Side-chain replacements in a nanobody modelled against CheD

A tyrosine on a helix of the probable chemoreceptor glutamine deamidase CheD lay at the centre of the target site. Leucine, isoleucine, alanine and phenylalanine side chains formed a nonpolar patch around it, bordered by acidic and basic residues.

Target sequence: MKQQFQNWPEGYRTRTVPVIRGEYLVSSDPELVLSTVLGSCVSVCLYDPACRIGGMNHYLLADARDGEATSLKYGANAMELLINHLLKSGASRSTLQAKVFGGSRMSGRFGDIGPKNAEFALRYLRAEDFPVRAQDLGGTDARRINFHPVTGKVRIIHVSGAMDAAIVAPPPPPPPPRSAKPDAVTLF

Starting nanobody: QWQLVESGGGLVQAGGSLRLSCTASGFTFRFAVMGWYRQTAGNEREWVAFISILGSTKYADSVKGRFTISRDNAKNTVYLQMNSLKPEDTAVYYCAAANLLNLDHLHWGQGTPVTVSS

Backbone model:
């Protein structure tokens, strides 16, 4: 499939690479934008401005009813894989910075998993002393996250509506009190 | 049935050193956060040190620079190296463990007494 280039961030000509659930990517290529779509899942974007390298994961804790030990293992593993790859690529724990997104409350019998995903990410990053420079967590909207690893810039599109929520897989969220339109873009 | 067993306590003169150990079982040790607390008679337990899953450490101001927490995931063991001990460090020392998803529930060892004489 041919990839299309875009002019974001300003001053770059870039192409988009998806990061799907259970995966992570690390890159120092200024032409790459890492992209993911989040319902109840969380993405942690780590960026090292000194080394001009970054990475993004996409994780979901195990089903809350399967036990805390299993959920902790999935979340910690997702973080360790991303962090270890960045460190092996020359990043430093002292200069890595985090941006965290997702964790929407989805309707249905598993409505708490989104907030729990978000809570884990924040607790983990605080415990490991990674500063969180930006976050957009919770609510009822799905999100598309575009992250440029070389600059650390993030663009977020909040997505609502049955079609977009169905593409992300979770049921459509209730109407949000604020932005609900696919063209609502927040830059970080 | 998280189990934590402390050892290494005892009597030491001021200025001396002790190394406490805490061996864990009944849970996946490498995914837990670990800490040390201490308690003197008639007082609440006082936080001493913390170590994260990846080995990031935090210390109470009263012990910073003198105490070092570390972990060995292969041995399911957390350590507290206590240097330059003072009589004020006399206490029962407790190992603590928690899951990041349930920080309201600390799991405790039975404690190991440390006495620092002048």
């Amino acid at each position: 499939m041919k990839q299309q280039f875009q002019n974001w961030p300003e001053g770059y000509r870039t192409r988009t690479v998806p990061v799907i659930r259970g995966e992570y990517l690390v890159s120092s290529d200024p032409e790459l934008v890492l992209s993911t779509v989040l319902g109840s899942c969380v993405s942690v974007c780590l960026y090292d401005p000194a080394c001009r390298i970054g990475g993004m994961n996409h994780y979901l804790l195990a089903d809350a009813r399967d036990g805390e030990a299993t959920s902790l293992k999935y979340g910690a593993n997702a973080m360790e894989l991303l962090i270890n790859h960045l460190l092996k690529s020359g990043a430093s724990r002292s200069t890595l910075q985090a941006k965290v997104f997702g964790g929407s409350r989805m309707s249905g019998r598993f409505g708490d998993i989104g907030p729990k995903n978000a809570e884990f990410a924040l607790r983990y990053l605080r415990a490991e002393d990674f500063p969180v420079r930006a976050q957009d967590l919770g609510g009822t909207d799905a999100r598309r996250i575009n992250f440029h690893p070389v600059t650390g810039k993030v663009r977020i599109i909040h997505v609502s509506g049955a079609m977009d929520a169905a593409i992300v897989a979770p049921p459509p969220p209730p109407p949000p009190p604020r932005s609900a339109k696919p063209d609502a873009v927040t830059l970080f | 049935q998280w189990q934590l067993v402390e050892s290494g306590g005892g009597l030491v003169q001021a200025g001396g050193s002790l190394r406490l150990s805490c061996t864990a079982s009944g849970f996946t040790f490498r995914f837990a956060v670990m800490g040390w607390y201490r308690q003197t008679a008639g007082n609440e337990r006082e936080w001493v040190a913390f170590i994260s899953i990846l080995g990031s450490t935090k210390y109470a101001d009263s012990v910073k620079g003198r105490f070092t927490i570390s972990r060995d995931n292969a041995k399911n063991t957390v350590y507290l190296q206590m240097n330059s001990l003072k009589p004020e460090d006399t206490a029962v020392y407790y190992c603590a463990a928690a899951n990041l998803l349930n920080l309201d529930h600390l799991h405790w060892g039975q404690g190991t007494p440390v006495t620092v004489s002048s």

All structures were computed, and each effect described here reflects a model's assessment of the predicted interface, with nothing measured. Numbering runs sequentially along each chain and follows no antibody scheme. Residues belong to the nanobody unless assigned to the target. In the starting model, CDR1 lay against target Leu72, Lys73, Ala76 and Glu80, CDR2 gathered around target Glu128, and CDR3 reached from target Glu68 to Arg123.

The first mutant had isoleucine in place of Thr28, glycine in place of Ser56, alanine in place of Asn99 and valine in place of Leu100, and it was predicted to bind better than the start. In a shifted pose, Val100 rested on target Tyr124 and Ala127, Val33 also met that alanine, and the backbone hydrogen bond to target Arg123 passed from position 100 to Leu101. Ala99 gave up contact with target Glu68 and Leu72, and several polar links disappeared, including the salt bridge from Arg30 to target Glu80. Smaller side chains may have let the loops settle more favorably. This became the best design so far.

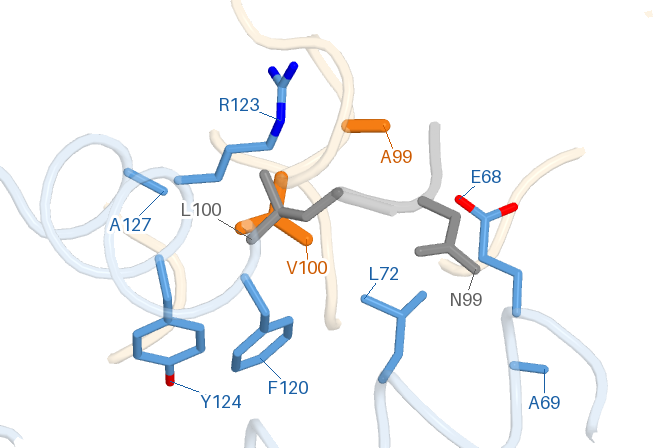
Valine in place of Leu100 and alanine in place of Asn99, with old side chains gray, new ones orange and target residues, including Leu72, Tyr124 and Ala127, blue. Here and below, any dashes link polar atoms that lie close in one sampled model; the description keeps to bonds found in a majority of the models.

Phenylalanine in place of Leu101, with glycine in place of Asp104, was expected to hurt greatly. The ring in CDR3 reached target Leu72 and Phe120, and the backbone bond to target Arg123 survived. Glycine, however, removed the salt bridge to target Arg126, a loss that may have outweighed the new packing.

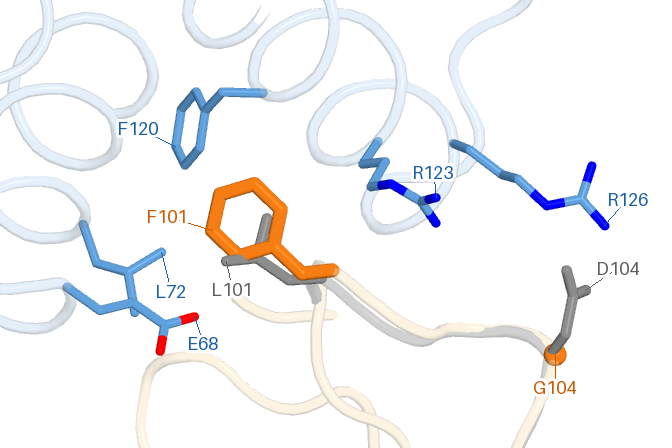
Phenylalanine in place of Leu101 and glycine in place of Asp104, near target Phe120, Arg123 and Arg126.

A mutant with leucine in place of Ile28, lysine in place of Arg30, histidine in place of Leu101 and glycine in place of Asp104 underperformed severely in silico. It could not be placed reliably on the target, so its contacts were unknown. It again lacked the acid that had paired with target Arg126, one possible cause among several.

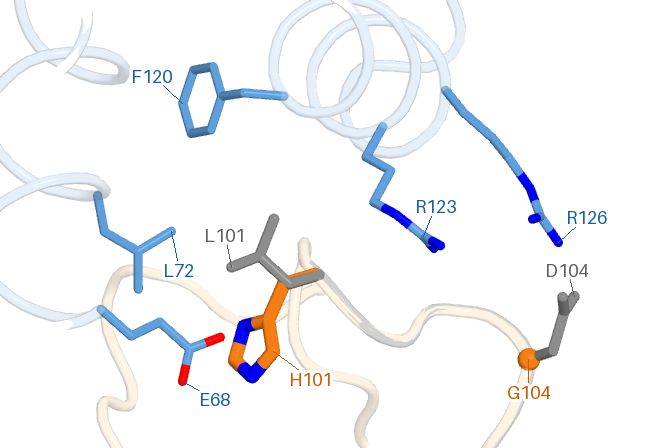
Histidine in place of Leu101 and glycine in place of Asp104, overlaid on the earlier pose near target Arg123 and Arg126.

Threonine in place of Ser52 and serine in place of Gly55, both in CDR2, were together expected to help. Thr52 kept the hydrogen bond to target Glu128 and added packing against target Ala127, as might be expected of a residue that retains the hydroxyl and adds a methyl group. Ser55 made no lasting contact, while Leu101 gained one with target Phe120. Both replacements were carried forward.

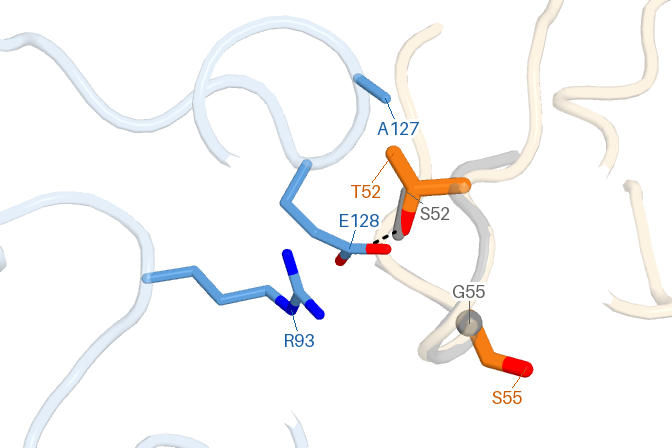
Threonine in place of Ser52 and serine in place of Gly55, with target Arg93, Ala127 and Glu128.

With methionine in place of Phe50 and aspartate in place of Leu101, the nanobody was predicted to bind worse than the best design so far. Leu101 had leaned on target Glu68, Phe120 and Arg123. Aspartate kept only the backbone bond and brought a negative charge close to that glutamate, suggesting repulsion as well as lost packing. Met50 also lacked the old contact with target Asp129.

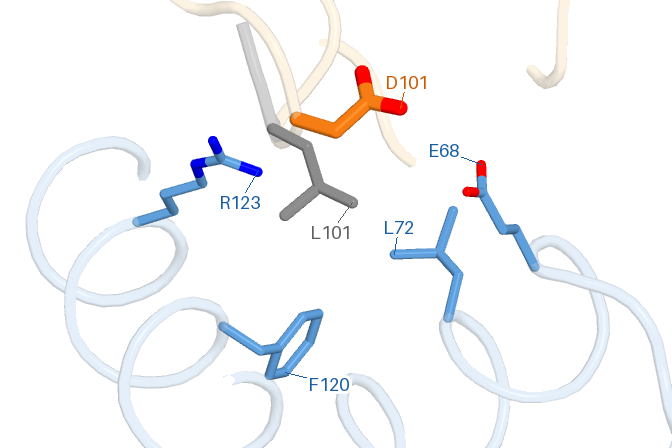
Aspartate in place of Leu101, among target Glu68, Leu72, Phe120 and Arg123.

Alanine in place of Ile28 and arginine in place of Leu54 gave much worse predicted binding. Arg54 formed a salt bridge with target Glu80 and a hydrogen bond with target Asn84, but it lost target Ile83 and approached the like charge of target Arg93. The pose moved, and Phe31 parted from target Lys73 and Ala76. The new polar bonds apparently could not make up for leucine's nonpolar fit.

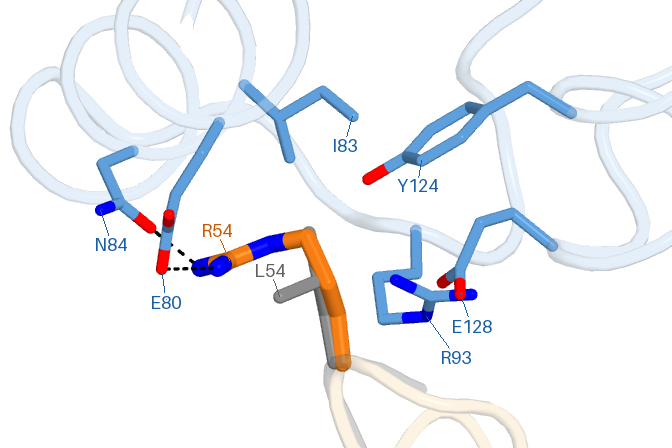
Arginine in place of Leu54 near target Glu80, Ile83, Asn84 and Arg93, with the old binder overlaid on the new pose.

Histidine in place of Lys58, combined with isoleucine in place of Val100, underperformed by a wide margin in silico. Histidine, usually uncharged, still touched target Asp129 but lost the salt bridge to it. The larger Ile100 stayed on target Tyr124 and Ala127 yet left target Leu72, and Leu101 lost target Phe120. Either replacement could have been responsible.

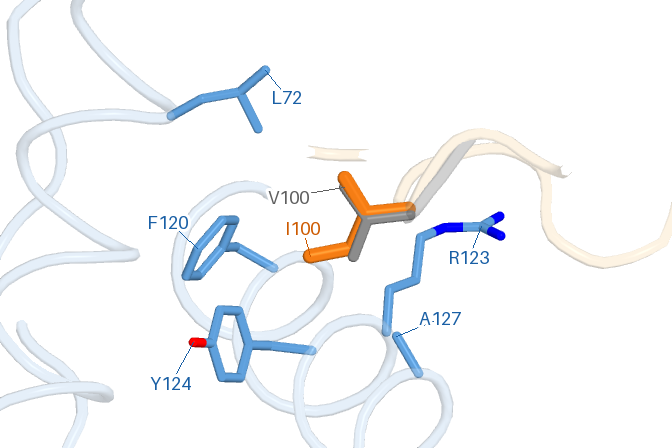
Isoleucine in place of Val100 near target Leu72, Tyr124 and Ala127, with the old binder overlaid on the new pose.

The next mutant carried leucine in place of Val33, tyrosine in place of Ile53, phenylalanine in place of Leu54 and asparagine in place of Leu103, and was predicted to bind far worse. No dependable pose emerged. The original aliphatic residues had between them met target Ile83, Arg126, Ala127 and Glu128, so crowding by the two rings or lost nonpolar contact at position 103 was plausible.

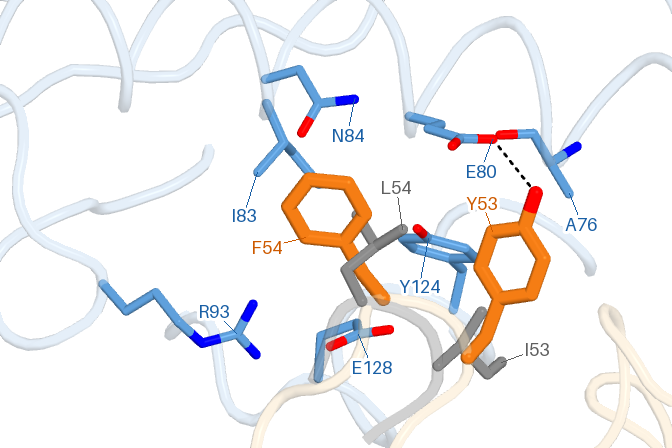
Phenylalanine in place of Leu54 and tyrosine in place of Ile53, with target Ile83, Tyr124 and Glu128.

Asparagine in place of Thr52 and lysine in place of Leu101 were expected to hurt badly. The modelled complex was too uncertain to show why. Threonine's fit against target Ala127 and Glu128 may have been hard to reproduce with an amide, and lysine put a charge where leucine had touched target Phe120 and Arg123.

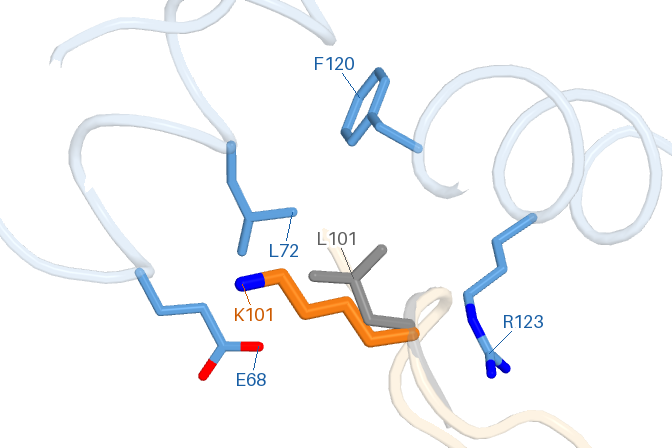
Lysine in place of Leu101, overlaid on the earlier pose near target Glu68, Phe120 and Arg123.

A mutant with leucine in place of Phe31 and serine in place of Phe50 outperformed the best design so far in silico. In CDR1, Leu31 kept target Leu72 and exchanged target Lys73 and Ala76 for the central Tyr124. Leu54 also reached that tyrosine, and Arg30 gained a hydrogen bond to target Asn77. Closer packing around the tyrosine may have offset the loss of Phe50's contact with target Asp129 and of Leu101's backbone bond. Both replacements were kept.

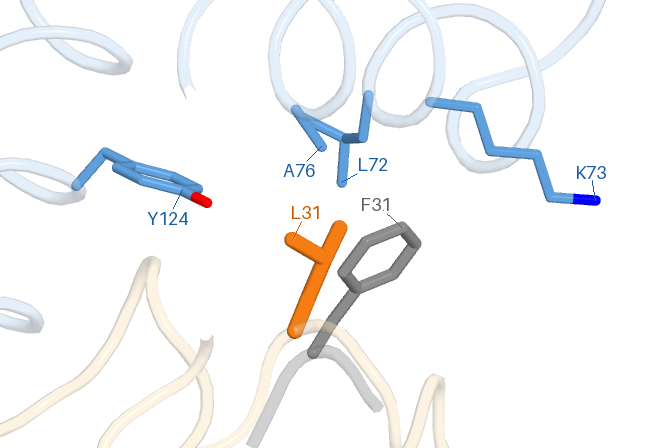
Leucine in place of Phe31, with target Leu72, Lys73, Ala76 and Tyr124.

Asparagine in place of Thr52, this time with arginine in place of Leu103, was predicted to bind far worse. The nanobody's position was unresolved. Leu103 had lain against target Arg126 and Ala127, where another positive charge could be repelled, although the shared asparagine might also explain both mutants that carried it.

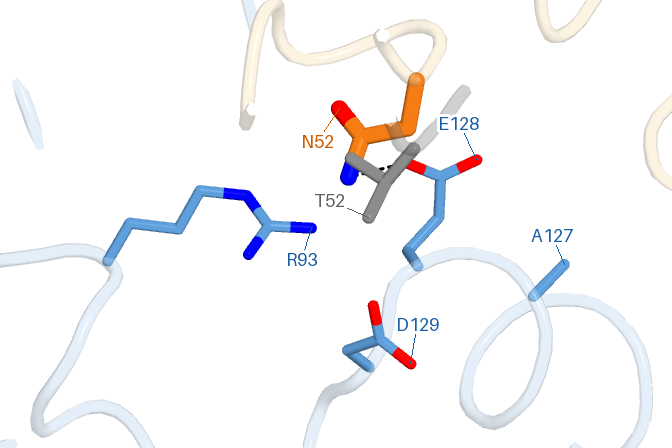
Asparagine in place of Thr52, with target Ala127, Glu128 and Asp129.

Tyrosine in place of Ile28, asparagine in place of Arg30, histidine in place of Leu54 and glutamate in place of Asp104 were together expected to hurt substantially. His54 preserved leucine's contacts and added a hydrogen bond to target Tyr124, but two salt bridges vanished. Asn30 made only a hydrogen bond to target Glu80, with which Arg30 had again been paired, and Glu104 missed target Arg126 despite keeping its charge. Side-chain length therefore seemed to matter at position 104.

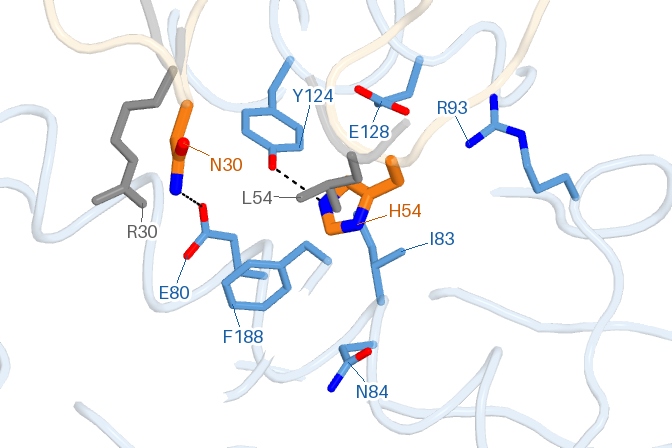
Histidine in place of Leu54 and asparagine in place of Arg30, near target Glu80, Ile83 and Tyr124.

With arginine in place of Thr52 and glutamate in place of Gly56, the design underperformed heavily in silico. Glu56 formed a salt bridge with target Arg93, while Arg52 bonded to the backbone of target Ala127 and lost the hydrogen bond to target Glu128. The pose shifted, costing Leu54 its backbone bond to target Arg93 and its contact with target Tyr124. The long arginine may have unseated CDR2.

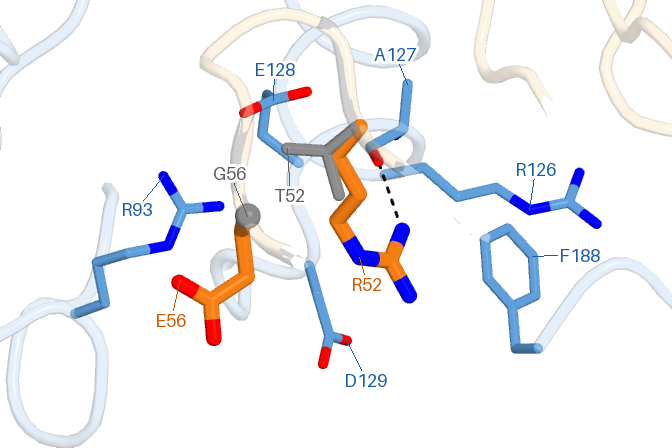
Arginine in place of Thr52 and glutamate in place of Gly56 near target Arg93 and Glu128, with the old binder overlaid on the new pose.

Pairing arginine in place of Thr52 with tryptophan in place of Ser55 also made predicted binding much worse. Trp55, like the serine, only grazed target Arg93. Arg52 lay along target Glu128 and Asp129 without threonine's hydrogen bond or its contact with target Ala127, which pointed to position 52 as the likelier cause.

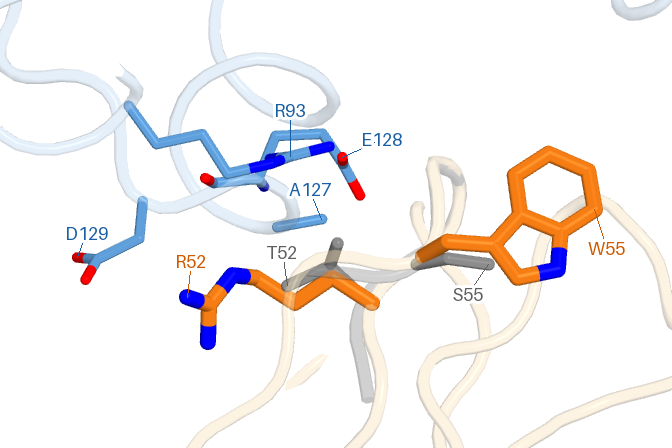
Arginine in place of Thr52 and tryptophan in place of Ser55, with target Arg93, Glu128 and Asp129.

Valine in place of Thr52 and proline in place of Leu103 were expected to hurt greatly. Valine, nearly the shape of threonine, kept the packing but had no hydroxyl to offer target Glu128. Pro103 touched target Arg123 instead of Arg126 and Ala127, and Leu54 lost target Tyr124. The result was consistent with a need for the hydroxyl, though proline could also have distorted CDR3.

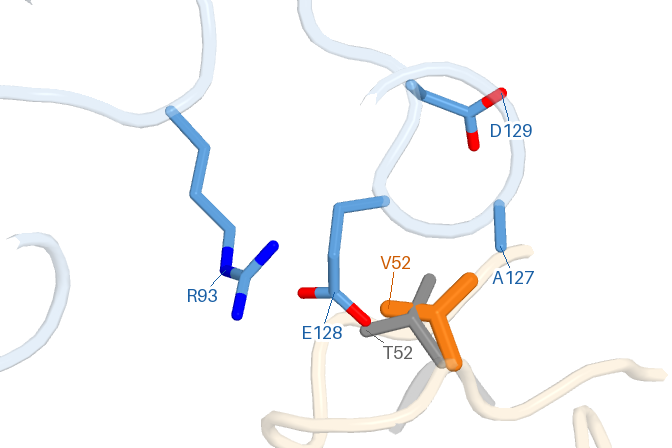
Valine in place of Thr52, beside target Ala127 and Glu128.

A mutant with isoleucine in place of Val33 and valine in place of Ile53 was predicted to bind worse. Ile33 still met target Ala127, and Val53 retained both the contact with target Tyr124 and the backbone bond to target Glu128. Other residues even gained packing, so the contacts did not explain the decline.

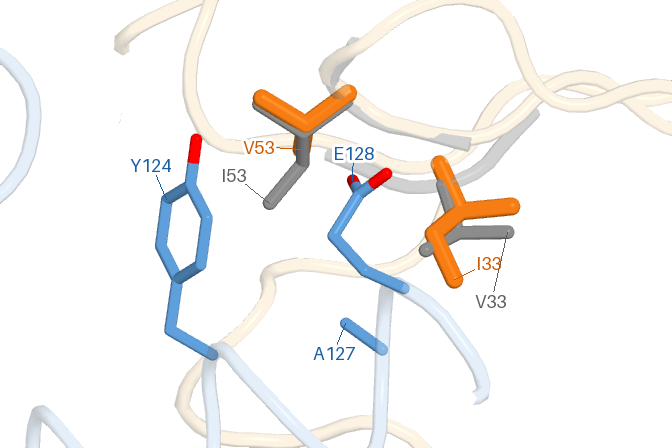
Valine in place of Ile53 and isoleucine in place of Val33, with target Tyr124, Ala127 and Glu128.

Lysine in place of Leu101, with leucine in place of Asp104, underperformed in silico. In an altered pose, Lys101 made a salt bridge to target Glu68 and a backbone bond to target Arg123, but gave up leucine's packing, including that on target Leu72. Leu104 merely brushed target Val185. The new ion pair apparently did not repay the lost packing and the broken bridge to target Arg126.

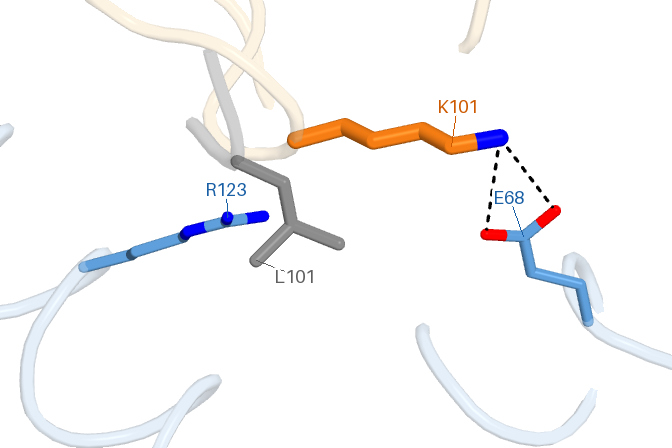
Lysine in place of Leu101 near target Glu68 and Arg123, with the old binder overlaid on the new pose.

Phenylalanine in place of Leu54 and histidine in place of Leu101 led to far worse predicted binding. As with the earlier mutant containing Phe54, no trustworthy arrangement was found. A rigid ring may fit poorly where leucine had nestled among target Glu80, Ile83, Tyr124 and Glu128, but His101 had also appeared in an unresolved mutant.

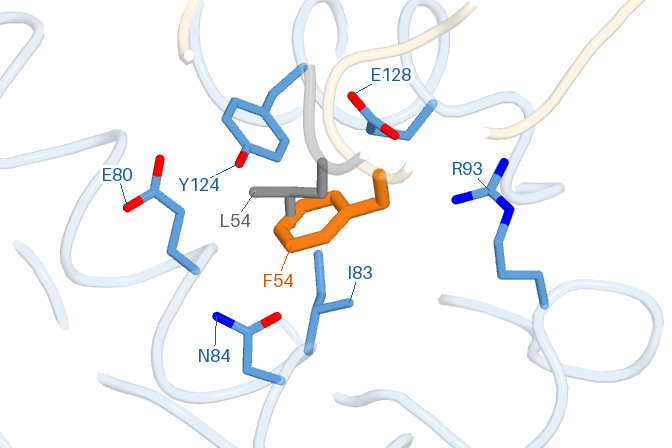
Phenylalanine in place of Leu54, with target Glu80, Ile83, Tyr124 and Glu128.

The best design overall was the mutant that introduced Leu31 and Ser50, which had inherited Ile28, Thr52, Ser55, Gly56, Ala99 and Val100. It was predicted to bind far better than the start, with a confidently modelled interface.

Final nanobody: QWQLVESGGGLVQAGGSLRLSCTASGFIFRLAVMGWYRQTAGNEREWVASITILSGTKYADSVKGRFTISRDNAKNTVYLQMNSLKPEDTAVYYCAAAAVLNLDHLHWGQGTPVTVSS

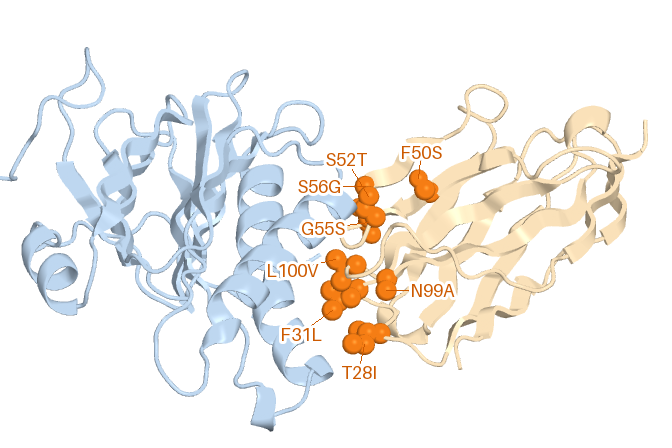
The final complex, with the target pale blue, the nanobody pale orange and side chains that differ from the start as orange spheres.

Because no replacement was tested alone, the preferences at single positions remain inferences. The predictions favored aliphatic side chains of moderate size over the nonpolar centre: Leu31, Ile53, Leu54 and Val100 around target Tyr124, Val33 and Leu103 on target Ala127, and Leu101 against target Leu72 and Arg123. They also favored a small hydroxyl-bearing residue at position 52, preferably threonine, which held target Glu128 together with backbone bonds from positions 53 and 54. At the rim, Arg30, Lys58 and Asp104 complemented the charges of target Glu80, Asp129 and Arg126, respectively.

The predictions disfavored designs with aromatic or charged residues at positions 54 and 101, without the hydroxyl at 52, or with a polar residue or proline at 103. Replacing the charged rim residues also went with poorer outcomes, and new salt bridges did not rescue mutants that gave up nonpolar packing.